Student: How does a binder grip a site where arginines, acidic side chains and exposed backbone lie among greasy patches? The target is a bacterial DUF433 domain-containing protein: MTAEQKARLSEVIWVDPERLSGTPCFKGTRVPVQHLLDYIEGSSTIDEFFQDYPSVTREQVIQFLELGKDQLVECVSS

The starting binder is an antibody Fv: VH: EVQLQQPGPVLVKPGASVRMSCKASGYTFTDHSLNWVKQSHGKSLEWIGIINPKDGKTKYNQKFKGKATLTVDTSSSTAYMELNSLTSEDSAVYYCTRFEDGDEDDPGKSYWGQGTSVTVSS VL: DVVLTQTPLSLPVNIGDQASISCKSTKSLLPSNGVYYLDWYLQKPGQSPQLLIYLTSNRASGVPDRFSGSGSGTDFTLKISRVEAEDLGVYYCFQGDPHYTFGSGTKLEIK

Structure prediction before any mutation:
Amino acid sequence: MTAEQKARLSEVIWVDPERLSGTPCFKGTRVPVQHLLDYIEGSSTIDEFFQDYPSVTREQVIQFLELGKDQLVECVSS
Amino acid sequence: EVQLQQPGPVLVKPGASVRMSCKASGYTFTDHSLNWVKQSHGKSLEWIGIINPKDGKTKYNQKFKGKATLTVDTSSSTAYMELNSLTSEDSAVYYCTRFEDGDEDDPGKSYWGQGTSVTVSS
Amino acid sequence: DVVLTQTPLSLPVNIGDQASISCKSTKSLLPSNGVYYLDWYLQKPGQSPQLLIYLTSNRASGVPDRFSGSGSGTDFTLKISRVEAEDLGVYYCFQGDPHYTFGSGTKLEIK
């Protein structure tokens, strides 16, 4: 990842080795990013995720997904 | 210094409503959710609900749906809770609190207001 | 719905004793990477609650190392290795996300 992409990522998730064994969480929360995926990969909806974890905003999740999409598209296009 | 300031005791009549404030200072108000907690008879703590000031999203304990309403005023960094249709069972101390929440600048910290005592008396 | 039940409800001890407080949930708390979202609070007489332990076993800022937390599944424990007079008050376990539930409380009192 470029330095610019790492800076964008640090605005939406964070990692602390001393918290949850270094699990990436949505920035400003103790909610692992993997919890979003667990809901979507199971039978739950993204709206149910937001109801269960109100500290995570829709904006954060959208920014996270768009950054991931941009990175993957970059890799395929290069 | 993070502070959550709540008003002093209030005396209210049955059937009325009360709206109490929680003024936050010492941090960026929209970066952290605020919670409200009821303490009856100086012993038991009950979570009432949470509000995220970024988008106003709330979640309530089922016991308090229809009883409590949480709002924020981001321009004044103040959260509010309104309790309606008061009865003697609503007499309690009510806290606003910022639970430990993964703030990289405040690891392992929780902040509580001093509590507002509500007495419902005829 | 999750209910947290603490035992004992009252715990009389002598200064210098070890104290142990149990918190049991009605169903297994969801682990994230093996760490459970269970916190412990102390409410001293006349004061607001204050955080002691977060995420099962991490001491909050400024909390002495005589306090320790452990547990998994439905069973969680707070231990105080050597009780001091300033430890008096009521201890609560708390499940944060996604349930937001306090335990029943345990009053620590000196014999």
């Amino acid at each position: 990842m470029t330095a610019e992409q790492k800076a964008r990522l640090s605005e939406v998730i964070w990692v602390d080795p001393e918290r949850l064994s270094g699990t990436p969480c949505f920035k400003g929360t103790r909610v692992p990013v993997q919890h979003l995926l667990d809901y979507i990969e199971g039978s739950s909806t993204i709206d149910e995720f937001f109801q269960d974890y109100p500290s995570v905003t829709r904006e954060q999740v959208i920014q996270f997904l768009e950054l991931g999409k941009d990175q993957l598209v970059e890799c395929v296009s290069s | 210094e993070v502070q959550l300031q709540q008003p002093g005791p209030v005396l209210v009549k049955p059937g009325a409503s009360v709206r109490m404030s929680c003024k936050a200072s010492g941090y960026t108000f929209t970066d952290h959710s605020l919670n409200w907690v009821k303490q009856s008879h100086g012993k038991s703590l009950e979570w009432i609900g949470i509000i995220n000031p970024k988008d106003g999203k709330t979640k309530y304990n089922q016991k308090f749906k229809g009883k409590a309403t949480l709002t924020v005023d981001t321009s004044s960094s103040t959260a509010y809770m309104e309790l309606n249709s008061l009865t003697s069972e609503d007499s309690a101390v009510y806290y606003c609190t910022r639970f430990e929440d993964g703030d990289e600048d405040d690891p392992g910290k929780s902040y509580w207001g001093q509590g507002t005592s509500v007495t419902v008396s005829s | 719905d999750v209910v947290l039940t603490q035992t004992p409800l009252s715990l009389p001890v002598n200064i210098g004793d070890q104290a142990s407080i149990s918190c049991k949930s009605t169903k297994s708390l969801l682990p994230s990477n093996g760490v459970y979202y269970l916190d412990w609070y102390l409410q001293k007489p006349g004061q607001s609650p204050q955080l002691l332990i977060y995420l099962t076993s991490n001491r909050a800022s400024g909390v002495p190392d005589r306090f320790s937390g452990s547990g998994s599944g439905t069973d969680f424990t707070l231990k105080i290795s050597r009780v001091e007079a300033e430890d008096l008050g009521v201890y609560y376990c708390f499940q944060g996300d996604p349930h937001y539930t306090f335990g029943s409380g345990t009053k620590l009192e000196i014999k």

Tutor: It must pair charges and polar groups while covering the nonpolar surface. All structures and outcomes here are computed, not measured. H: and L: mark the antibody's heavy and light chains, each numbered sequentially, and target residues have no prefix. The reference is the best design so far.

Student: The first trial is N to I at position L:33, in CDR-L1. Does it gain or lose affinity?

Tutor: It gains predicted affinity and becomes the reference. Asparagine hydrogen-bonds to T23 and the L20 backbone, whereas isoleucine lies against T23, P32, Q34 and H35. Nonpolar coverage seems worth more here than those bonds.

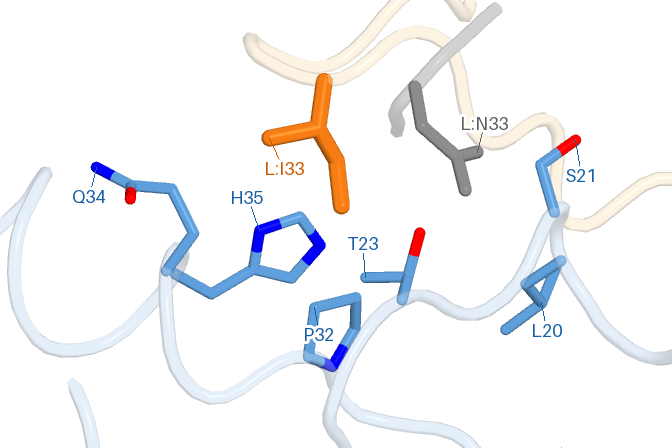
N to I at L:33 near L20, T23, P32 and H35, with the old side chain gray, the new orange and target residues blue. Throughout, dashed lines are the polar contacts of just the one model drawn; only those that persist from model to model count as bonds in the text.

Student: What is the net effect of E to Q at H:100 with E to P at H:104, both in CDR-H3?

Tutor: None is predicted, so the reference stays. H:Q100 trades salt bridges to R19 and R30 for a hydrogen bond to R30. H:P104 keeps touching W14 but loses the K27 salt bridge. Those charges look dispensable.

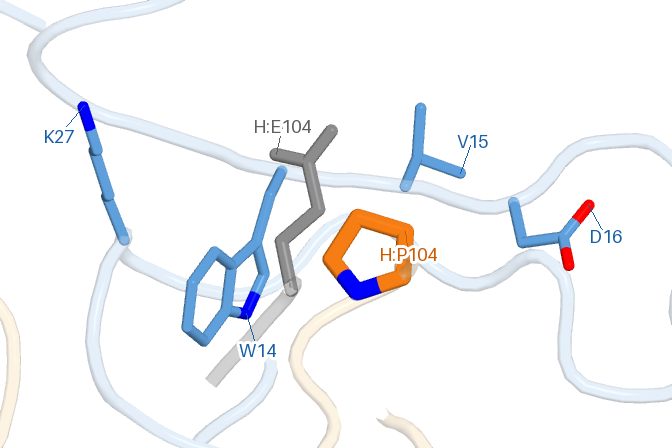
E to P at H:104, with W14 and K27.

Student: Is D to F at L:97, in CDR-L3, tighter or looser?

Tutor: Looser, as modelled. Either side chain rests against Y53, so the ring finds no new partner, while H:K59 loses its hydrogen bond to the D52 backbone.

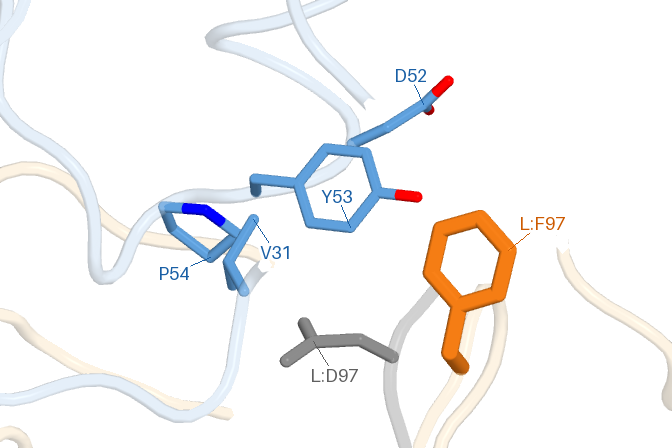
D to F at L:97, beside D52 and Y53.

Student: Would I to L at L:33 hurt the grip?

Tutor: No, predicted binding holds steady, and isoleucine stays. Leucine retains only H35, so nonpolar character may matter more than exact fit.

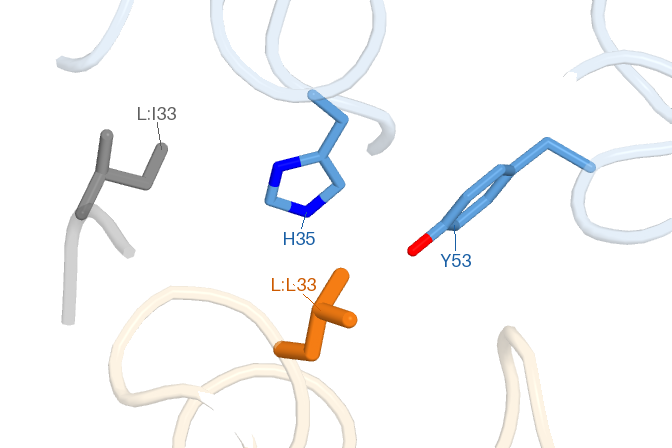
I to L at L:33 near H35 and Y53, with the old binder overlaid on the new pose.

Student: Does affinity rise or fall with D to Y at H:55, in CDR-H2, and Y to W at framework position L:54?

Tutor: It falls sharply in the prediction. H:Y55 reaches T57, E59, Q60 and Q63, and L:W54 meets R19, but H:N52 loses its hydrogen bonds to the P54 and S55 backbone. The added bulk may unseat CDR-H2, though neither edit is isolated.

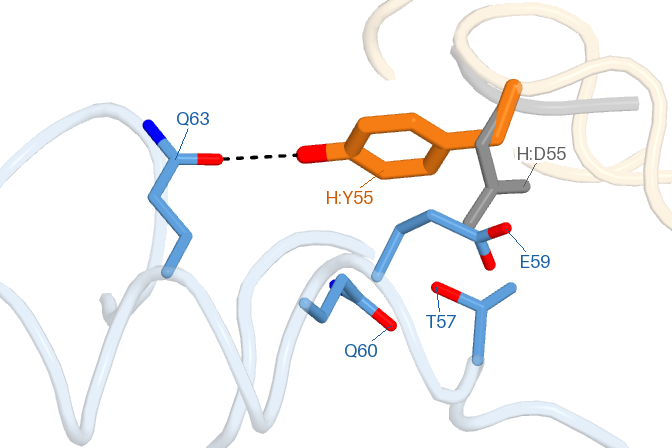
D to Y at H:55 near T57, E59 and Q63, with the old binder overlaid on the new pose.

Student: What does K to S at H:54 do overall?

Tutor: It gives a predicted net loss. Lysine lies along T57, which serine hardly reaches, so length probably helps.

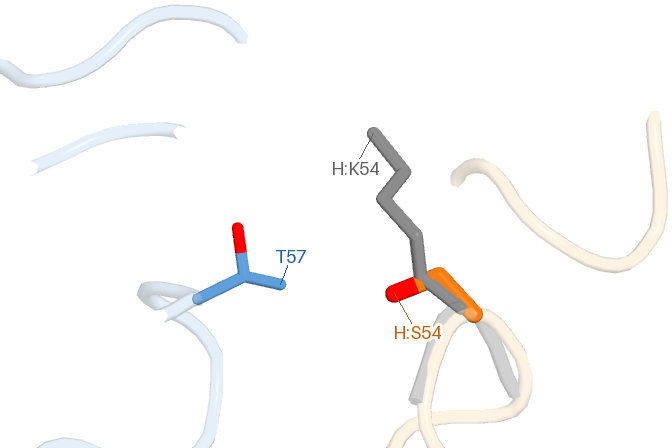
K to S at H:54, beside T57.

Student: Tighter or looser with I to D at H:50 and D to N at H:101?

Tutor: Far looser by prediction, with no reliable pose. In the reference, H:I50 covers P54 and H:D101 pairs backbone to backbone with T29 and R30. Burying a charge against proline could be costly, but either edit may be responsible.

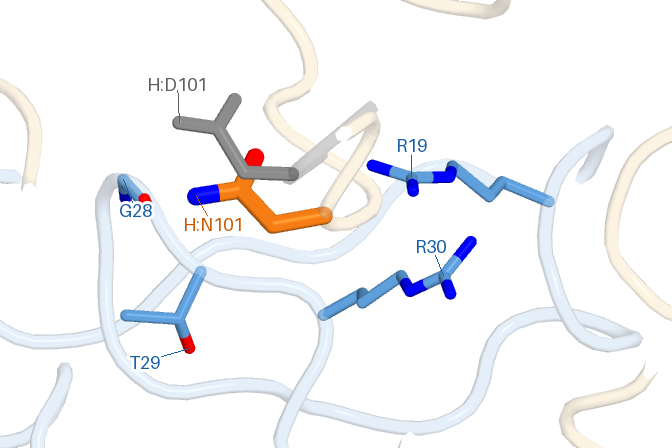
D to N at H:101 near T29 and R30, with the variant overlaid on the earlier pose.

Student: Would E to P at H:100 with P to K at L:98 weaken the hold?

Tutor: No, it improves predicted binding, and both edits enter the reference. L:K98 keeps proline's contacts with D52 and Y53, adding a D52 salt bridge and a hydrogen bond to Y39. H:P100 gives up the arginine salt bridges, while H:G102 pairs with the T29 backbone. The new charge pairing plausibly helps, but credit cannot be divided.

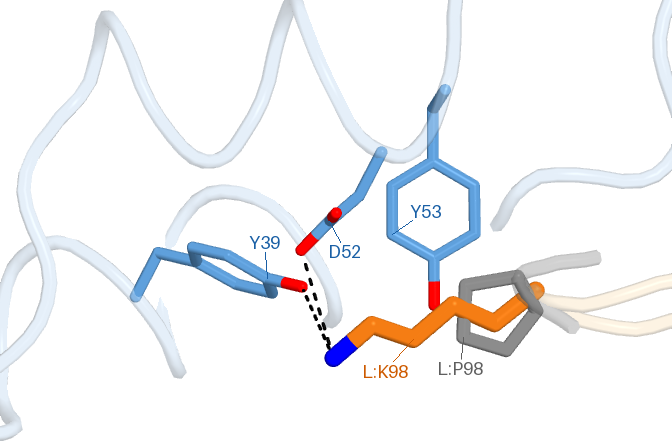
P to K at L:98, with Y39, D52 and Y53.

Student: Is affinity gained or lost with E to P at H:104 and V to I at L:35?

Tutor: Neither; predicted affinity is conserved, and the reference stands. H:104 still touches W14 and L:35 still touches L20, so the extra carbon at L:35 seems to add little.

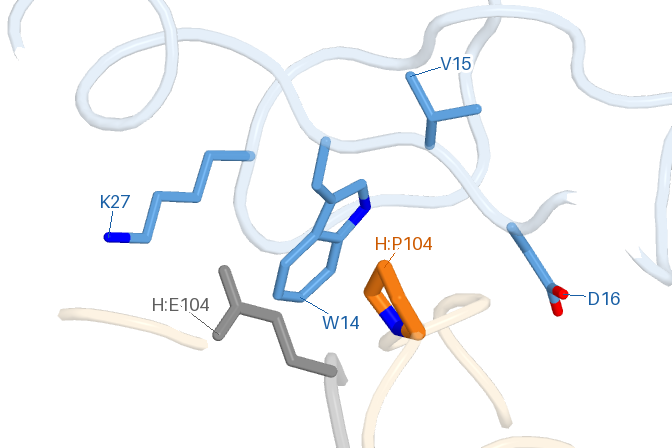
E to P at H:104, near W14 and D16.

Student: What is the net result of N to L at H:52 with G to V at H:102?

Tutor: A large predicted loss. H:V102 gains contacts with W14, C25 and R30, but H:L52 cannot make asparagine's hydrogen bonds to the P54 and S55 backbone. H:K57 also leaves F50 and P54 and nears the like-charged R58. Extra packing apparently cannot offset this disruption.

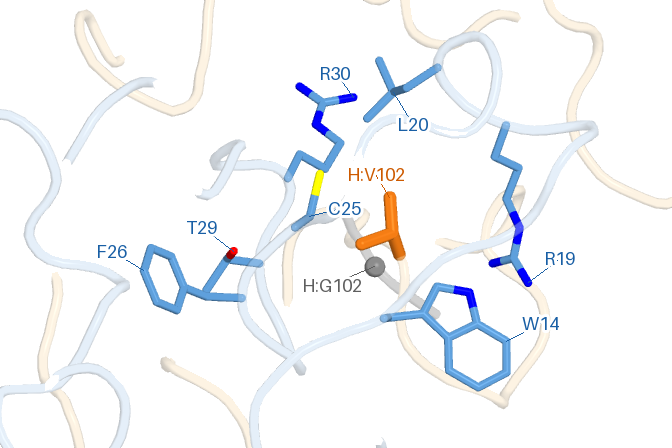
G to V at H:102, among W14, C25, T29 and R30.

Student: Is E to P at H:104 alone tighter or looser?

Tutor: Neither; computed affinity matches the reference, which is kept. Proline again preserves the W14 contact, suggesting that glutamate is optional.

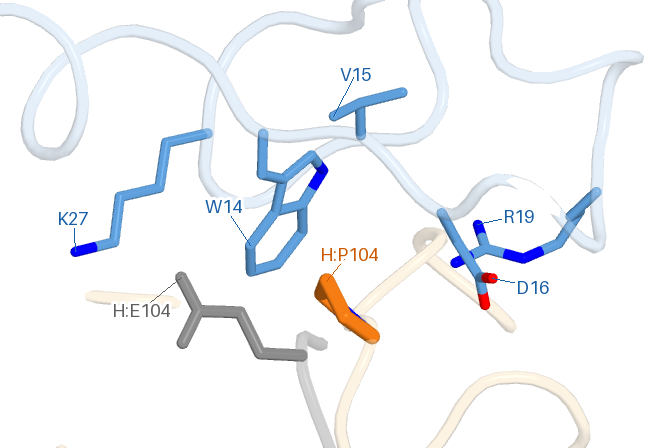
E to P at H:104, with W14, R19 and K27.

Student: Would H to L at H:32, in CDR-H1, with D to Q at L:39 hurt?

Tutor: Yes, predicted binding weakens greatly, and no dependable pose emerges. H:H32 only grazes G28, whereas L:D39 forms a salt bridge with R30. Losing that charge is the likelier cause, though it is not tested alone.

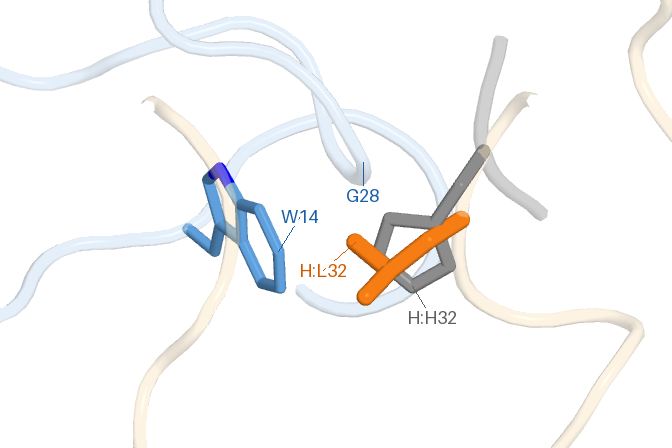
H to L at H:32, near W14 and G28.

Student: Does P to L at L:31 with S to P at L:32 gain or lose affinity?

Tutor: It loses predicted affinity. L:L31 still meets H35, but L:P32 lacks the hydroxyl that bonds to D38, and L:D97 loses its hydrogen bond to H35. Moving the proline may also reshape the loop.

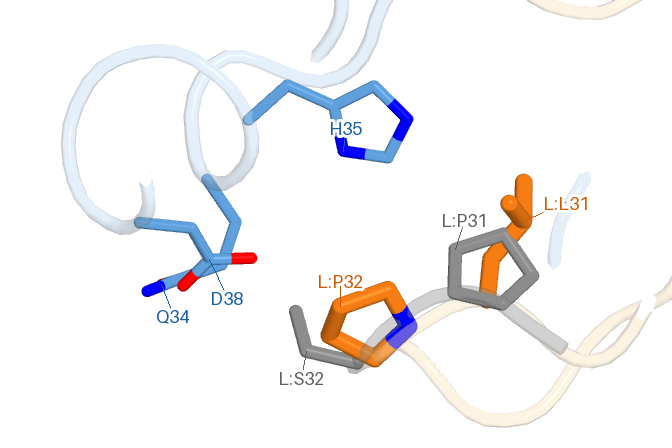
P to L at L:31 and S to P at L:32, with Q34, H35 and D38.

Student: What is the net effect of T to D at H:28, H to Y at H:32 and Y to D at L:54?

Tutor: A predicted net gain, and all are carried forward. L:D54 forms salt bridges with R19 and R30, where tyrosine only brushed R30. H:Y32 settles against G28, while H:28 has no steady contact before or after. H:P100 and L:G96 gain backbone hydrogen bonds to R30. Charge matching is a plausible cause, though no edit is isolated.

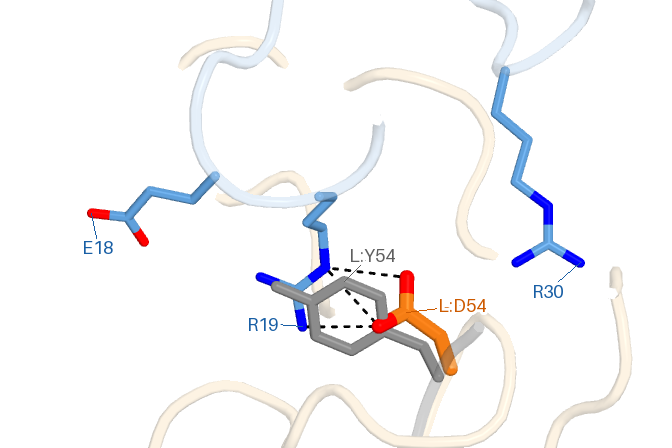
Y to D at L:54, with E18, R19 and R30.

Student: Is D to T at H:101 tighter or looser?

Tutor: Looser in the model. Backbone pairing with T29 gives way to a hydrogen bond with R30, and the pose shifts, parting H:Y32 from G28 and H:P100 from its R30 bond. Aspartate may help shape the loop.

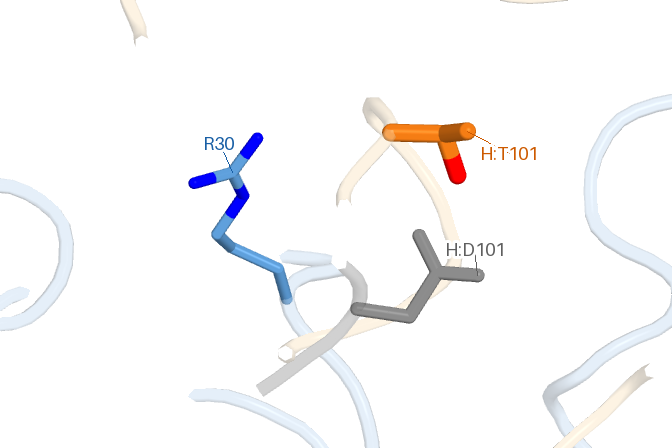
D to T at H:101 near R30, with the old binder overlaid on the new pose.

Student: Would N to D at H:52 with E to S at H:104 harm the grip?

Tutor: Yes, severely by prediction, leaving no trustworthy pose. Aspartate cannot donate asparagine's hydrogen bonds to the P54 and S55 backbone. H:E104 meets W14 and K27 but tolerated proline earlier, so suspicion falls mainly on H:52.

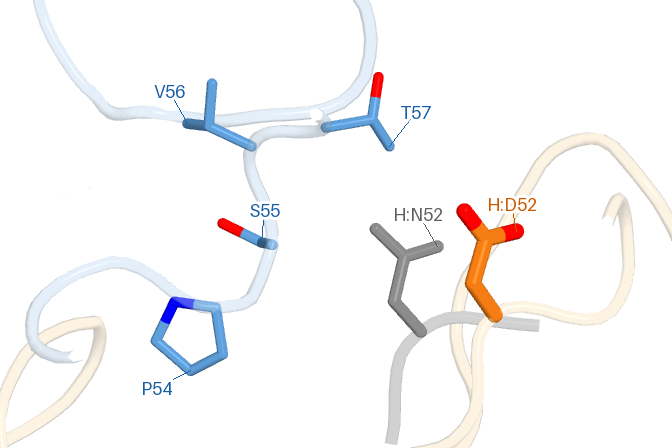
N to D at H:52, beside P54 and S55.

Student: Does G to R at L:96 gain or lose affinity?

Tutor: It loses heavily in the prediction, with no convincing pose. Glycine's backbone bonds to R30, and a bulky positive side chain would probably crowd and repel that arginine.

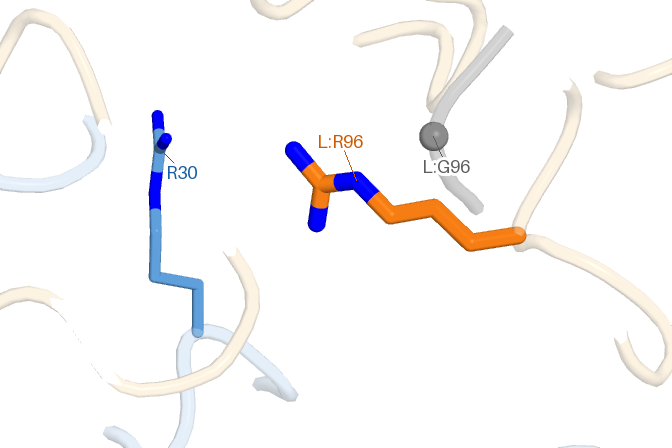
G to R at L:96, beside R30.

Student: What is the net effect of K to R at H:57 with D to T at H:101?

Tutor: A predicted net loss. Lysine lies against F50 and P54, while arginine hydrogen-bonds to the backbone of F50, P54 and V56. Yet the pose shifts, as with H:T101 alone, and H:N52 loses its S55 bond. Arginine does not appear to rescue the threonine.

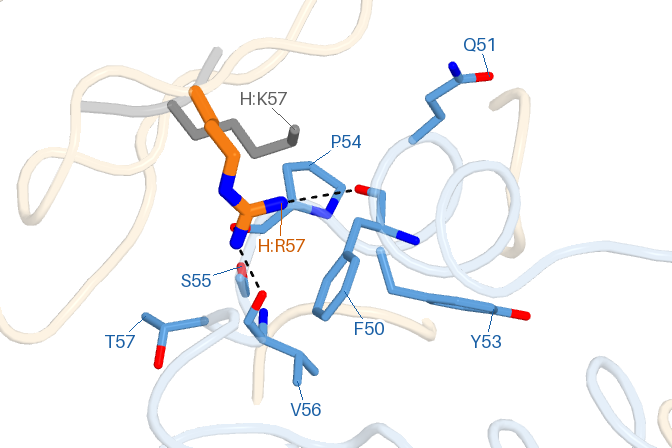
K to R at H:57, with F50, P54 and V56.

Student: Which design is best overall?

Tutor: The one carrying H:D28, H:Y32, H:P100, L:I33, L:D54 and L:K98. It has a confidently modelled interface and is predicted to bind far better than the start: VH: EVQLQQPGPVLVKPGASVRMSCKASGYDFTDYSLNWVKQSHGKSLEWIGIINPKDGKTKYNQKFKGKATLTVDTSSSTAYMELNSLTSEDSAVYYCTRFPDGDEDDPGKSYWGQGTSVTVSS VL: DVVLTQTPLSLPVNIGDQASISCKSTKSLLPSIGVYYLDWYLQKPGQSPQLLIDLTSNRASGVPDRFSGSGSGTDFTLKISRVEAEDLGVYYCFQGDKHYTFGSGTKLEIK

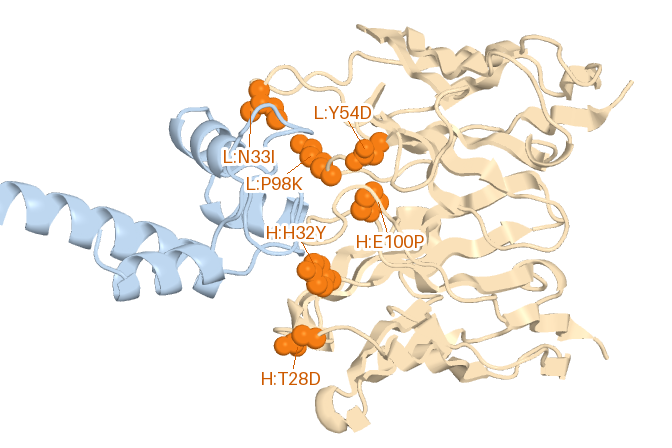
The final complex, with the target pale blue, the binder pale orange and side chains that differ from the start as orange spheres.

Student: So what does this target want?

Tutor: The predictions favor acidic side chains at L:39 and L:54 facing R30 and R19, with glycine leaving room at L:96. They favor a nonpolar side chain at L:33, serine at L:32 for D38, aspartate at L:97 and lysine at L:98 for D52. On the heavy chain, they favor asparagine at H:52 for the P54 and S55 backbone, isoleucine at H:50, a long side chain at H:54 and aspartate at H:101. H:100 and H:104 seem not to need their charges.

Avoid positive bulk beside R30, removing the hydrogen-bond donor at H:52, and adding contacts at the expense of existing backbone bonds. Preferences drawn from combined edits remain the least certain.